The target was the ribonuclease P protein component from Mycoplasmopsis synoviae.

Target sequence: MKKQYRLRKNWEFDLVLKNKKFIANKYVIVYYKKASAFKVGITVPKKFANSVGRNYHKRQMKAIVHKMNLYNYPYEMVIIIRKNFINCNFLTKVIEIEKIFTQFKQQNEKIK

Starting nanobody, numbered sequentially rather than by an antibody scheme: QVQLVESGGGLVQPGGSLRLSCAASGRLSYSDELNWVRQPPGKGLEWVSGIMIAGNFTTYADSVEGRFTIIRDNDKKMVYLQMTSLKTEDTAVYYCARTSIFDDDFKYEGQGTQVTVSS

Modelled complex:
Amino acid sequence: MKKQYRLRKNWEFDLVLKNKKFIANKYVIVYYKKASAFKVGITVPKKFANSVGRNYHKRQMKAIVHKMNLYNYPYEMVIIIRKNFINCNFLTKVIEIEKIFTQFKQQNEKIK
Amino acid sequence: QVQLVESGGGLVQPGGSLRLSCAASGRLSYSDELNWVRQPPGKGLEWVSGIMIAGNFTTYADSVEGRFTIIRDNDKKMVYLQMTSLKTEDTAVYYCARTSIFDDDFKYEGQGTQVTVSS
Repeated sequence: MKKQYRLRKNWEFDLVLKNKKFIANKYVIVYYKKASAFKVGITVPKKFANSVGRNYHKRQMKAIVHKMNLYNYPYEMVIIIRKNFINCNFLTKVIEIEKIFTQFKQQNEKIK
Repeated sequence: QVQLVESGGGLVQPGGSLRLSCAASGRLSYSDELNWVRQPPGKGLEWVSGIMIAGNFTTYADSVEGRFTIIRDNDKKMVYLQMTSLKTEDTAVYYCARTSIFDDDFKYEGQGTQVTVSS
């Protein structure tokens, strides 16, 4: 994932979280804020995976974000991985993450 | 800086209930999570439950899901662990701890509160 699409500083994450807008299921929590350009931070809590496992699941989420081609969305997002994401195969991850982002689009896109 | 003080432990019979309290002083960020962790006799620390400050999302260890409830009272700056259907395996010292999405090592300073489940 290119550097320009990553949230990096702690204050960038906090600004997204402080906006208190989110969508969630048992696989992820997605906090979001409208912005001029797309950025994303992905976290995997230590309580669910060791260092190798956290890197593995983070890479899988990055691949799903890439597959969905979200880079043109005018949002900054913090994606927090939940226990059920850790405990399922990649196909299930793709299906469930695509579902929640479809829901996000429906909630945040007005069609006239 | 956040200080966390636990209370509410005691002796209870199997099947019983108990409510633990954690008084949180200091400033909490939206990136923070408040947690209950426990140390059974002769064993290491085991994560029990957590609640995220942003959105009040709760999570539970498999061993306690359905029996324990984590509750936050933001006005009183308290976090509770409501425990029901207690088992002897729940015997431990319980600690309240802070993590964040930036540093998710458990931060705790309290002495903990002892829960003993015995007939």

Every structure and outcome here was computed, not measured, so the effects on binding are best read as plausible guesses.

## Candidate 1: S31N

The first edit, S31N in the nanobody's CDR1 loop, was predicted to be neutral. The original serine only grazed D14 and L17 on a target helix, and asparagine did the same. A somewhat longer polar side chain found nothing new to hold, so the starting design remained the incumbent, the design on which the next edit was made.

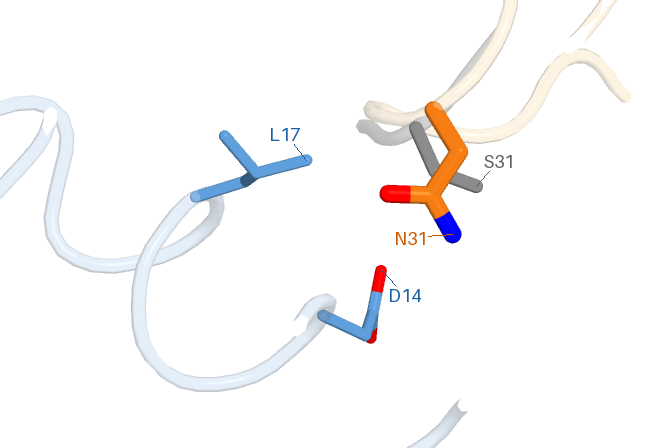
S31N beside target D14 and L17, with the old side chain in gray, the new one in orange and target residues in blue. Throughout, dashed lines are the polar contacts of just the one model drawn; the text follows the consensus of the predictions, so the two can differ.

## Candidate 2: F102W

In CDR3, F102W ranked about level with the incumbent and was not kept. Phenylalanine rested against the target's helical residues N10 and F13. Tryptophan preserved those contacts and extended to target D14. The site apparently had room for a larger aromatic ring, but covering more of the helix brought no clear benefit.

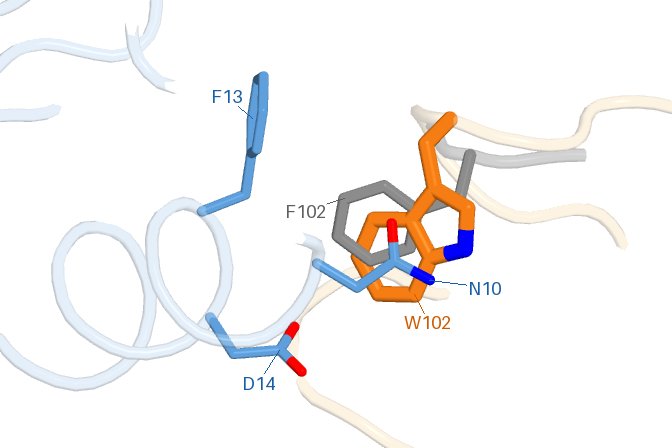
F102W with target N10, F13 and D14.

## Candidate 3: G55R

G55R, in CDR2, came out behind in the prediction and was dropped. The glycine had made only glancing contact with target F22 and Y31. With arginine there, the binder could not be placed reliably on the target, so no specific contact explains the loss. One possibility is that the loop could not accommodate a long, charged side chain where it had carried none.

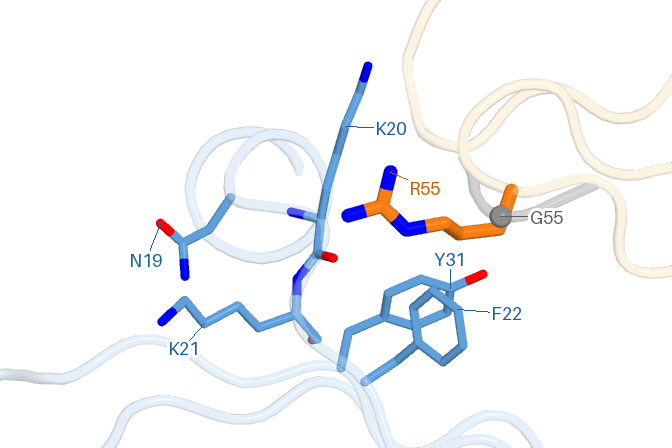
G55R laid onto the earlier design's pose, near target N19, K20, K21, F22 and Y31.

## Candidate 4: N56G

The calculation favored N56G, one position further along CDR2. Neither asparagine nor glycine held a consistent contact with the target, but the interface shifted elsewhere. Binder A54 gained packing against target L17, binder F57 against target R82, and binder D104 against target P45. Meanwhile, binder W47, M52 and F57 lost their packing with target F48, I80 and Y31, respectively.

Glycine can adopt backbone angles that are difficult for most residues, so it may have let the loop settle more comfortably. N56G was carried forward in the new incumbent.

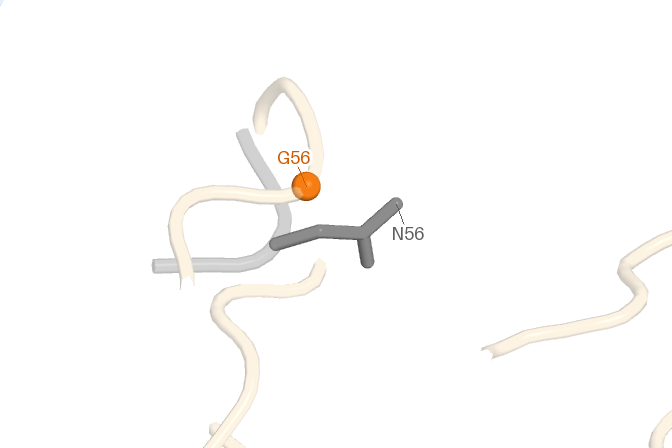
N56G, with no target residue near enough to be drawn.

## Candidate 5: A54S

Adding a hydroxyl to CDR2 with A54S was predicted to be deleterious. Alanine had nestled against target L17 and Y31, with a hydrogen bond from its backbone to Y31. Serine kept all of this and added a hydrogen bond to the backbone of L17. Binder M52 and I101 also picked up contacts with target I80 and T43, respectively.

These gains do not explain the result. Perhaps stripping water from the hydroxyl cost more than the new bond repaid. Alanine stayed.

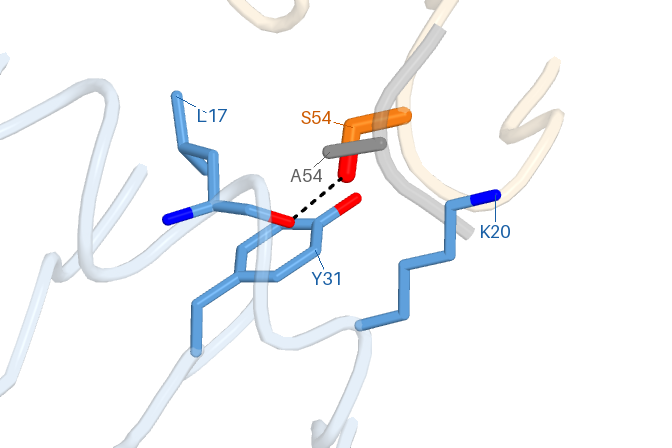
A54S alongside target L17, K20 and Y31.

## Candidate 6: S31H

Back in CDR1, S31H left the ranking essentially unchanged. Where serine had merely brushed target D14 and L17, histidine leaned against D14 and formed a hydrogen bond with it. An exposed aspartate is already well served by water, which may be why a new partner made so little difference. The incumbent kept its serine.

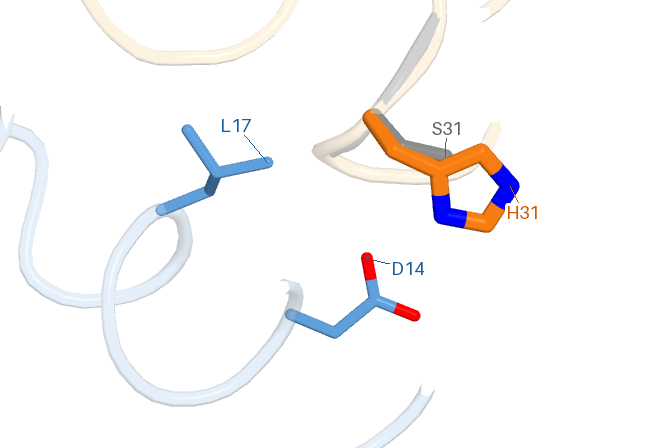
S31H next to target D14 and L17.

## Candidate 7: G55I

The G55I candidate ranked lower than the incumbent. Glycine had sat at the edge of contact with target K20 and F22, whereas isoleucine pressed against the strand residues F22 and I29. Binder M52 also reached target I29, and binder W47 and T59 met target F48. However, binder A54 lost its packing with target L17 and Y31, along with its backbone hydrogen bond to Y31.

The branched side chain seems to have made its contacts by displacing its neighbor. Together with the arginine result, this suggested that position 55 was best left as glycine, and it was.

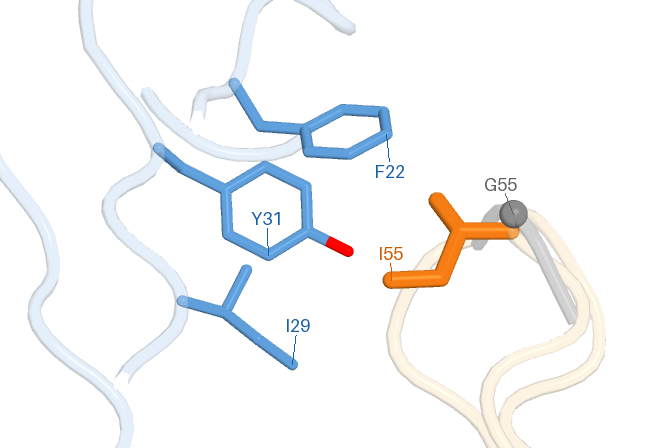
G55I with target F22, I29 and Y31, the old binder laid onto the new pose.

## Candidate 8: S31W

S31W came out far behind in the prediction and was discarded. Tryptophan lay against target D14, replacing serine's faint contact with D14 and L17, a change too modest to account for so large a drop. Since asparagine and histidine had both been tolerated, a reasonable inference is that the bulky indole exceeded what this spot beside the helix could comfortably hold.

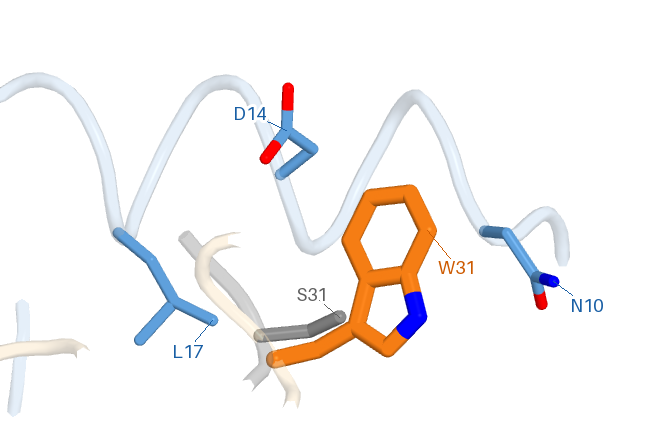
S31W near target N10, D14 and L17.

## Candidate 9: F57W

Enlarging a CDR2 aromatic with F57W was disfavored by the calculation. Phenylalanine had covered F22, A24 and I29 on the target's strands, plus the loop residue R82. Tryptophan kept I29 and R82 and reached I80, but gave up F22 and A24.

The backbone hydrogen bond to target Y31 moved from binder A54 to G55. Binder T59 also gained contact with target F48, while binder D104 lost target P45. The larger ring may have fitted the strand surface less well, and the edit was not kept.

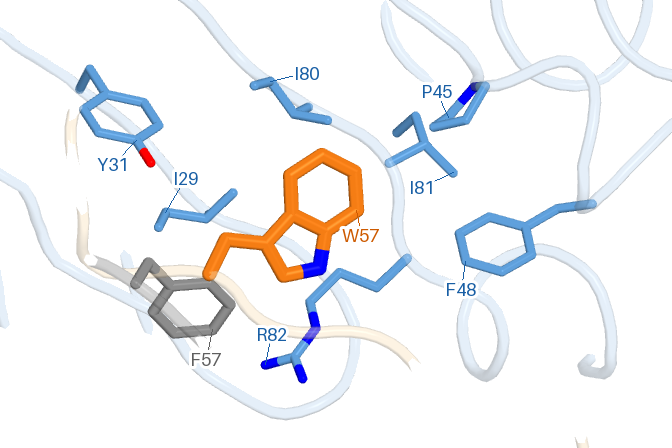
F57W among target residues including I29, Y31, F48, I80 and R82.

## Candidate 10: I101M

I101M in CDR3 was predicted to be deleterious. Isoleucine had rested on target F13, while methionine stretched across F13, L17, T43 and V78. The only contact lost was between binder D104 and target P45, so the contacts offer little explanation. Methionine is more flexible than the branched isoleucine, and the cost of holding it still may have outweighed its longer reach. The incumbent retained I101.

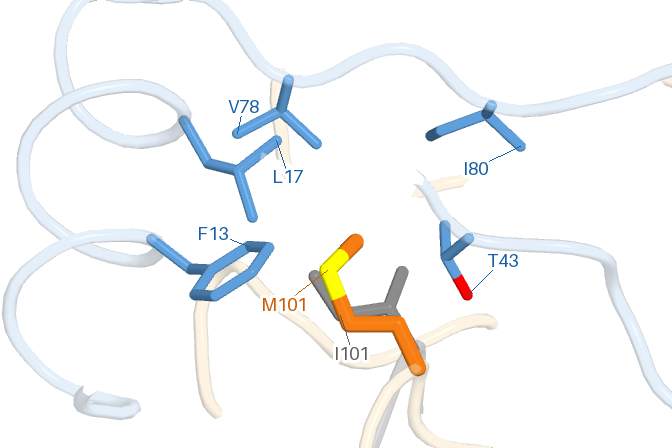
I101M with target F13, L17, T43, V78 and I80.

## Candidate 11: F57P

Putting proline into CDR2 with F57P came out ahead in the prediction. The smaller ring let go of target F22 but held on to A24, I29 and R82. Binder M52 regained target I80, the backbone hydrogen bond to target Y31 passed from binder A54 to G55, and binder D104 lost target P45.

The last two changes had also accompanied the disfavored F57W, so they were unlikely to explain the gain alone. More plausibly, proline restrained the loop in a useful shape while still presenting a compact nonpolar surface to the strands. The incumbent now carried N56G/F57P.

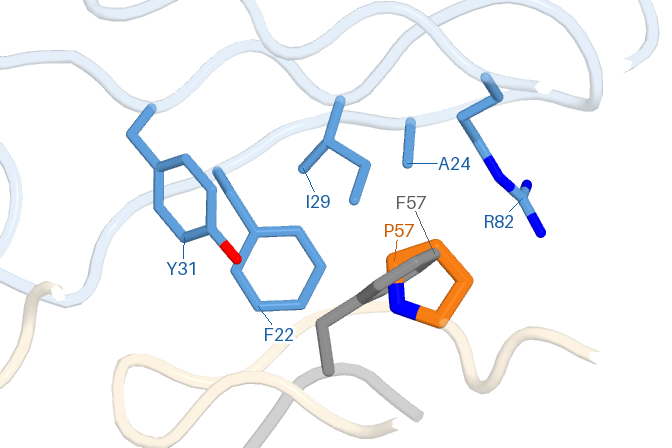
F57P beside target F22, A24, I29, Y31 and R82.

## Candidate 12: Y30S

Trimming a CDR1 side chain with Y30S was predicted to be neutral. Tyrosine had lain along target L17, K18 and K20, and serine still reached L17 and K18. The aromatic ring and its contact with K20 therefore appeared dispensable. With nothing gained by removing it, the tyrosine stayed.

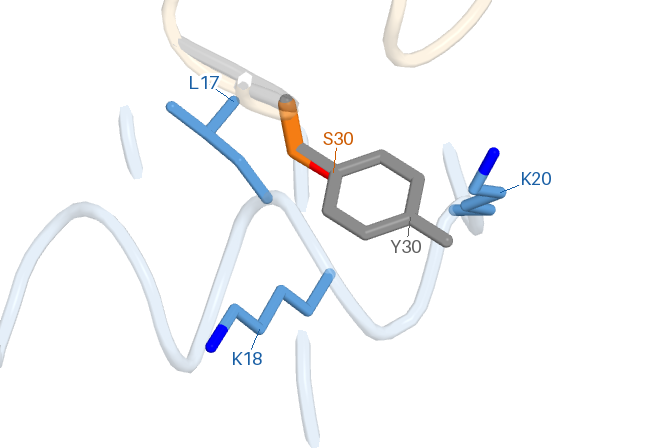
Y30S with target L17, K18 and K20.

## Candidate 13: D105A

The calculation neither favored nor disfavored D105A in CDR3. Aspartate had formed a salt bridge with target K46, while alanine had no persistent target contact. Binder D104 also paired with that lysine and hydrogen-bonded to its backbone, which may have made the neighboring acid redundant. The edit was not carried forward.

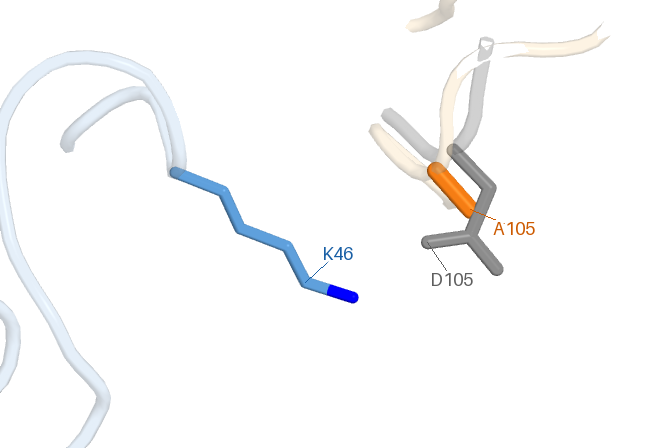
D105A and target K46.

## Candidate 14: G56S

G56S, which restored a side chain at position 56, ranked lower. Glycine had only skimmed target F22 and Y31, and serine was similarly peripheral to F22, I29 and Y31, so direct contacts say little about the difference. Glycine had now come out ahead of both asparagine and serine, consistent with a role in the loop's backbone shape. It remained in the incumbent.

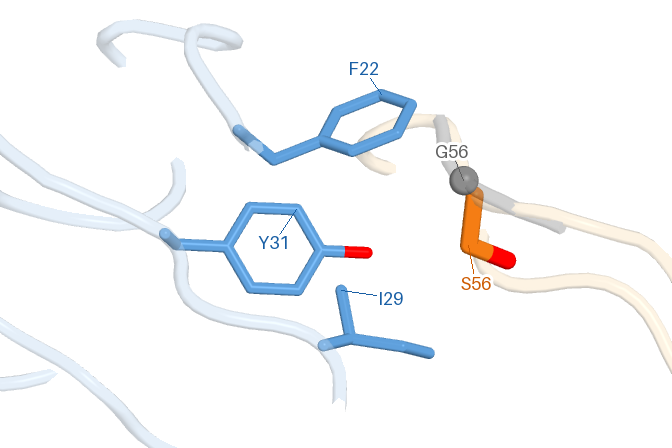
G56S near target F22, I29 and Y31.

## Candidate 15: E33D

Shortening the acid at the end of CDR1 with E33D was disfavored by the calculation. Both glutamate and aspartate formed a salt bridge with target K47, so no lost pairing accounts for the result. With one less methylene, aspartate may have reached the lysine only with poorer geometry. Glutamate was retained.

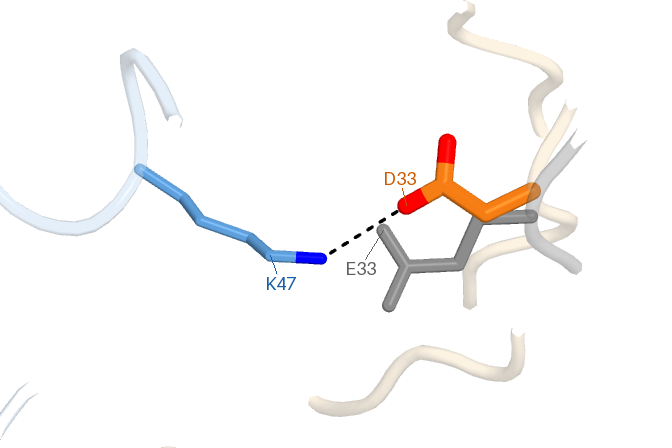
E33D and target K47.

## Candidate 16: S29R

The CDR1 edit S29R finished about even with the incumbent. Serine had only marginal contact with target D14 at this stage. Arginine could in principle pair with that acid, but it made no lasting contact in the model and presumably faced solvent. The incumbent was unchanged.

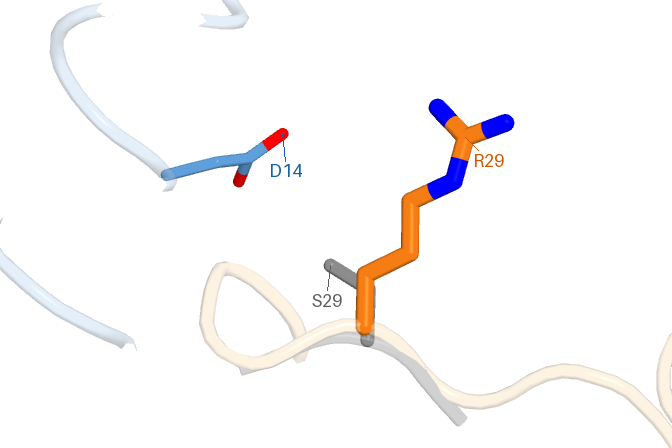
S29R with target D14.

## Candidate 17: M52Y

M52Y, near the start of CDR2, was predicted to be beneficial. Methionine had touched target I80, while tyrosine spanned both I29 and I80. Over in CDR3, binder I101 also gained packing against target T43.

The two target isoleucines offer a hydrophobic patch on the strands, and a flat, fairly rigid ring probably covered it better than a flexible methionine did. The edit was kept, making M52Y/N56G/F57P the incumbent.

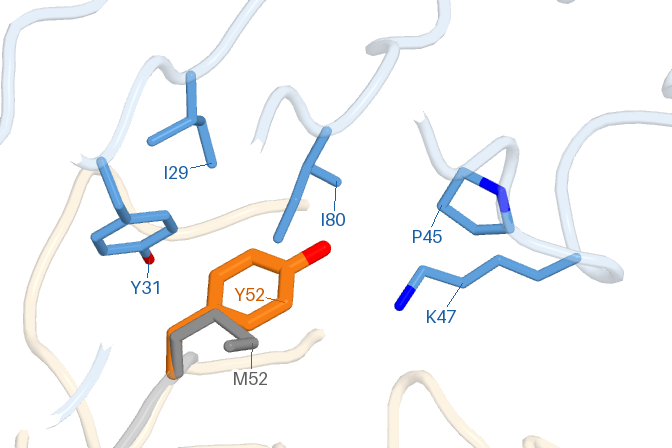
M52Y among target I29, Y31, P45, K47 and I80.

## Candidate 18: P57Q

With P57Q, the design fell behind in the prediction. Proline had sat against target A24, I29 and R82. Glutamine kept I29, added F22 and hydrogen-bonded to Y31, but left A24 and R82. Binder I101 also lost contact with target T43.

The new polar bond apparently could not make up for proline's packing and backbone restraint. Like tryptophan before it, glutamine had given up target A24, hinting that this contact marked a good fit. Proline stayed.

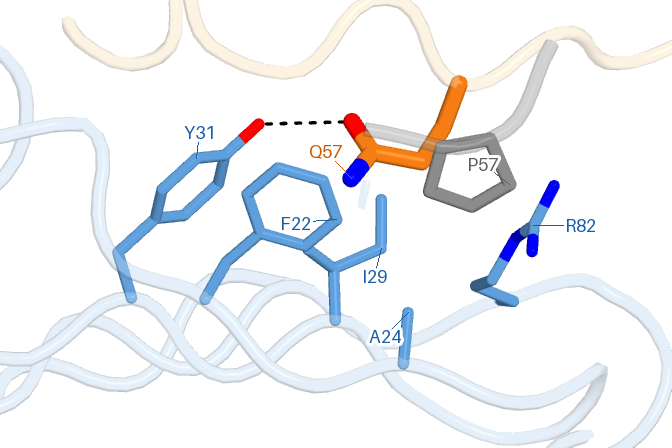
P57Q beside target F22, A24, I29, Y31 and R82.

## Candidate 19: Y30S

Tried again, now alongside binder Y52, Y30S was once more predicted to be neutral. Serine kept tyrosine's packing with target L17 and K18 but not K20. This time the backbone of binder I53 gained a hydrogen bond to target K20, while binder I101 lost target T43. These changes were either minor or offset one another, and the incumbent stood.

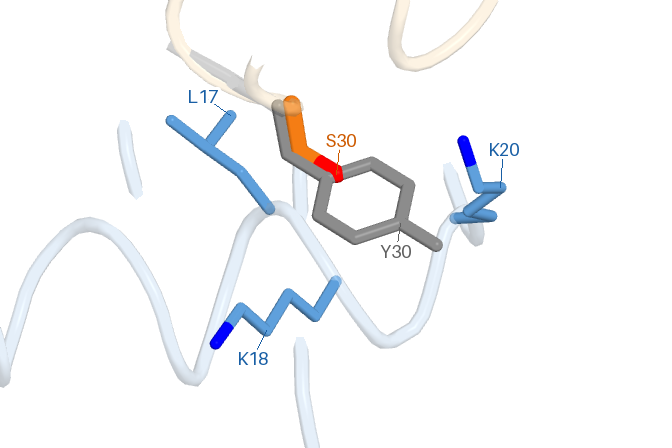
Y30S on the later design, with target L17, K18 and K20.

## What the predictions favored

The best design overall carried M52Y/N56G/F57P, all in CDR2, and ranked far higher than the starting nanobody, with a confidently predicted interface.

Final sequence: QVQLVESGGGLVQPGGSLRLSCAASGRLSYSDELNWVRQPPGKGLEWVSGIYIAGGPTTYADSVEGRFTIIRDNDKKMVYLQMTSLKTEDTAVYYCARTSIFDDDFKYEGQGTQVTVSS

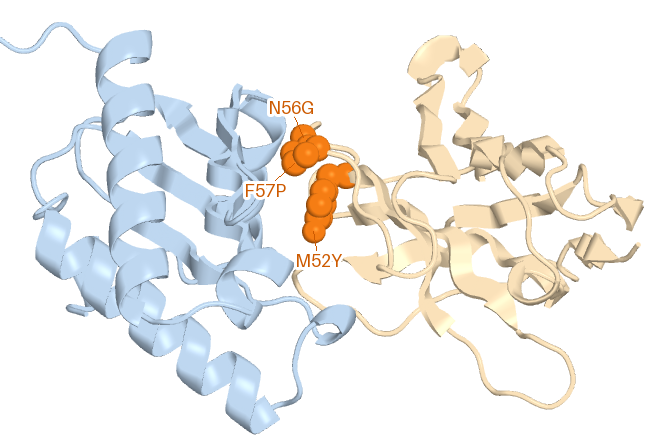
The whole final complex, with the target in pale blue, the binder in pale orange and the side chains that differ from the start as orange spheres.

Above all, the predictions favored a CDR2 shaped to the target's strands. That meant an aromatic ring at binder position 52 over target I29 and I80, and a compact proline at 57 against target A24, I29 and R82. Between them, small residues did best: alanine at 54 against target L17 and Y31, glycine at 55 with its backbone bonded to Y31, and glycine at 56, probably for its conformational freedom.

On the target's nearby helix, the preferred design used hydrophobic CDR3 residues, with isoleucine at 101 against target F13 and the strand residue T43, and an aromatic at 102 against target N10 and F13. Acids met the target's lysines: binder E33 paired with K47, D104 with K46, and D62 with K83. Glutamate was favored over aspartate at 33, while the acid at 105 appeared optional. Binder W47, in the framework, lay against target K47 and F48, although it was never edited, nor were binder D62 and D104, so their importance remained untested.

Binder positions 29 to 31 tolerated several substitutions without rewarding any, but tryptophan at 31 was strongly disfavored. The predictions also argued against adding side chains at 55 or 56, a hydroxyl at 54, tryptophan or glutamine at 57, and methionine at 101. Several of those edits added contacts and still ranked lower, which suggests that against this target, preserving the fit of the loops mattered more than touching extra surface.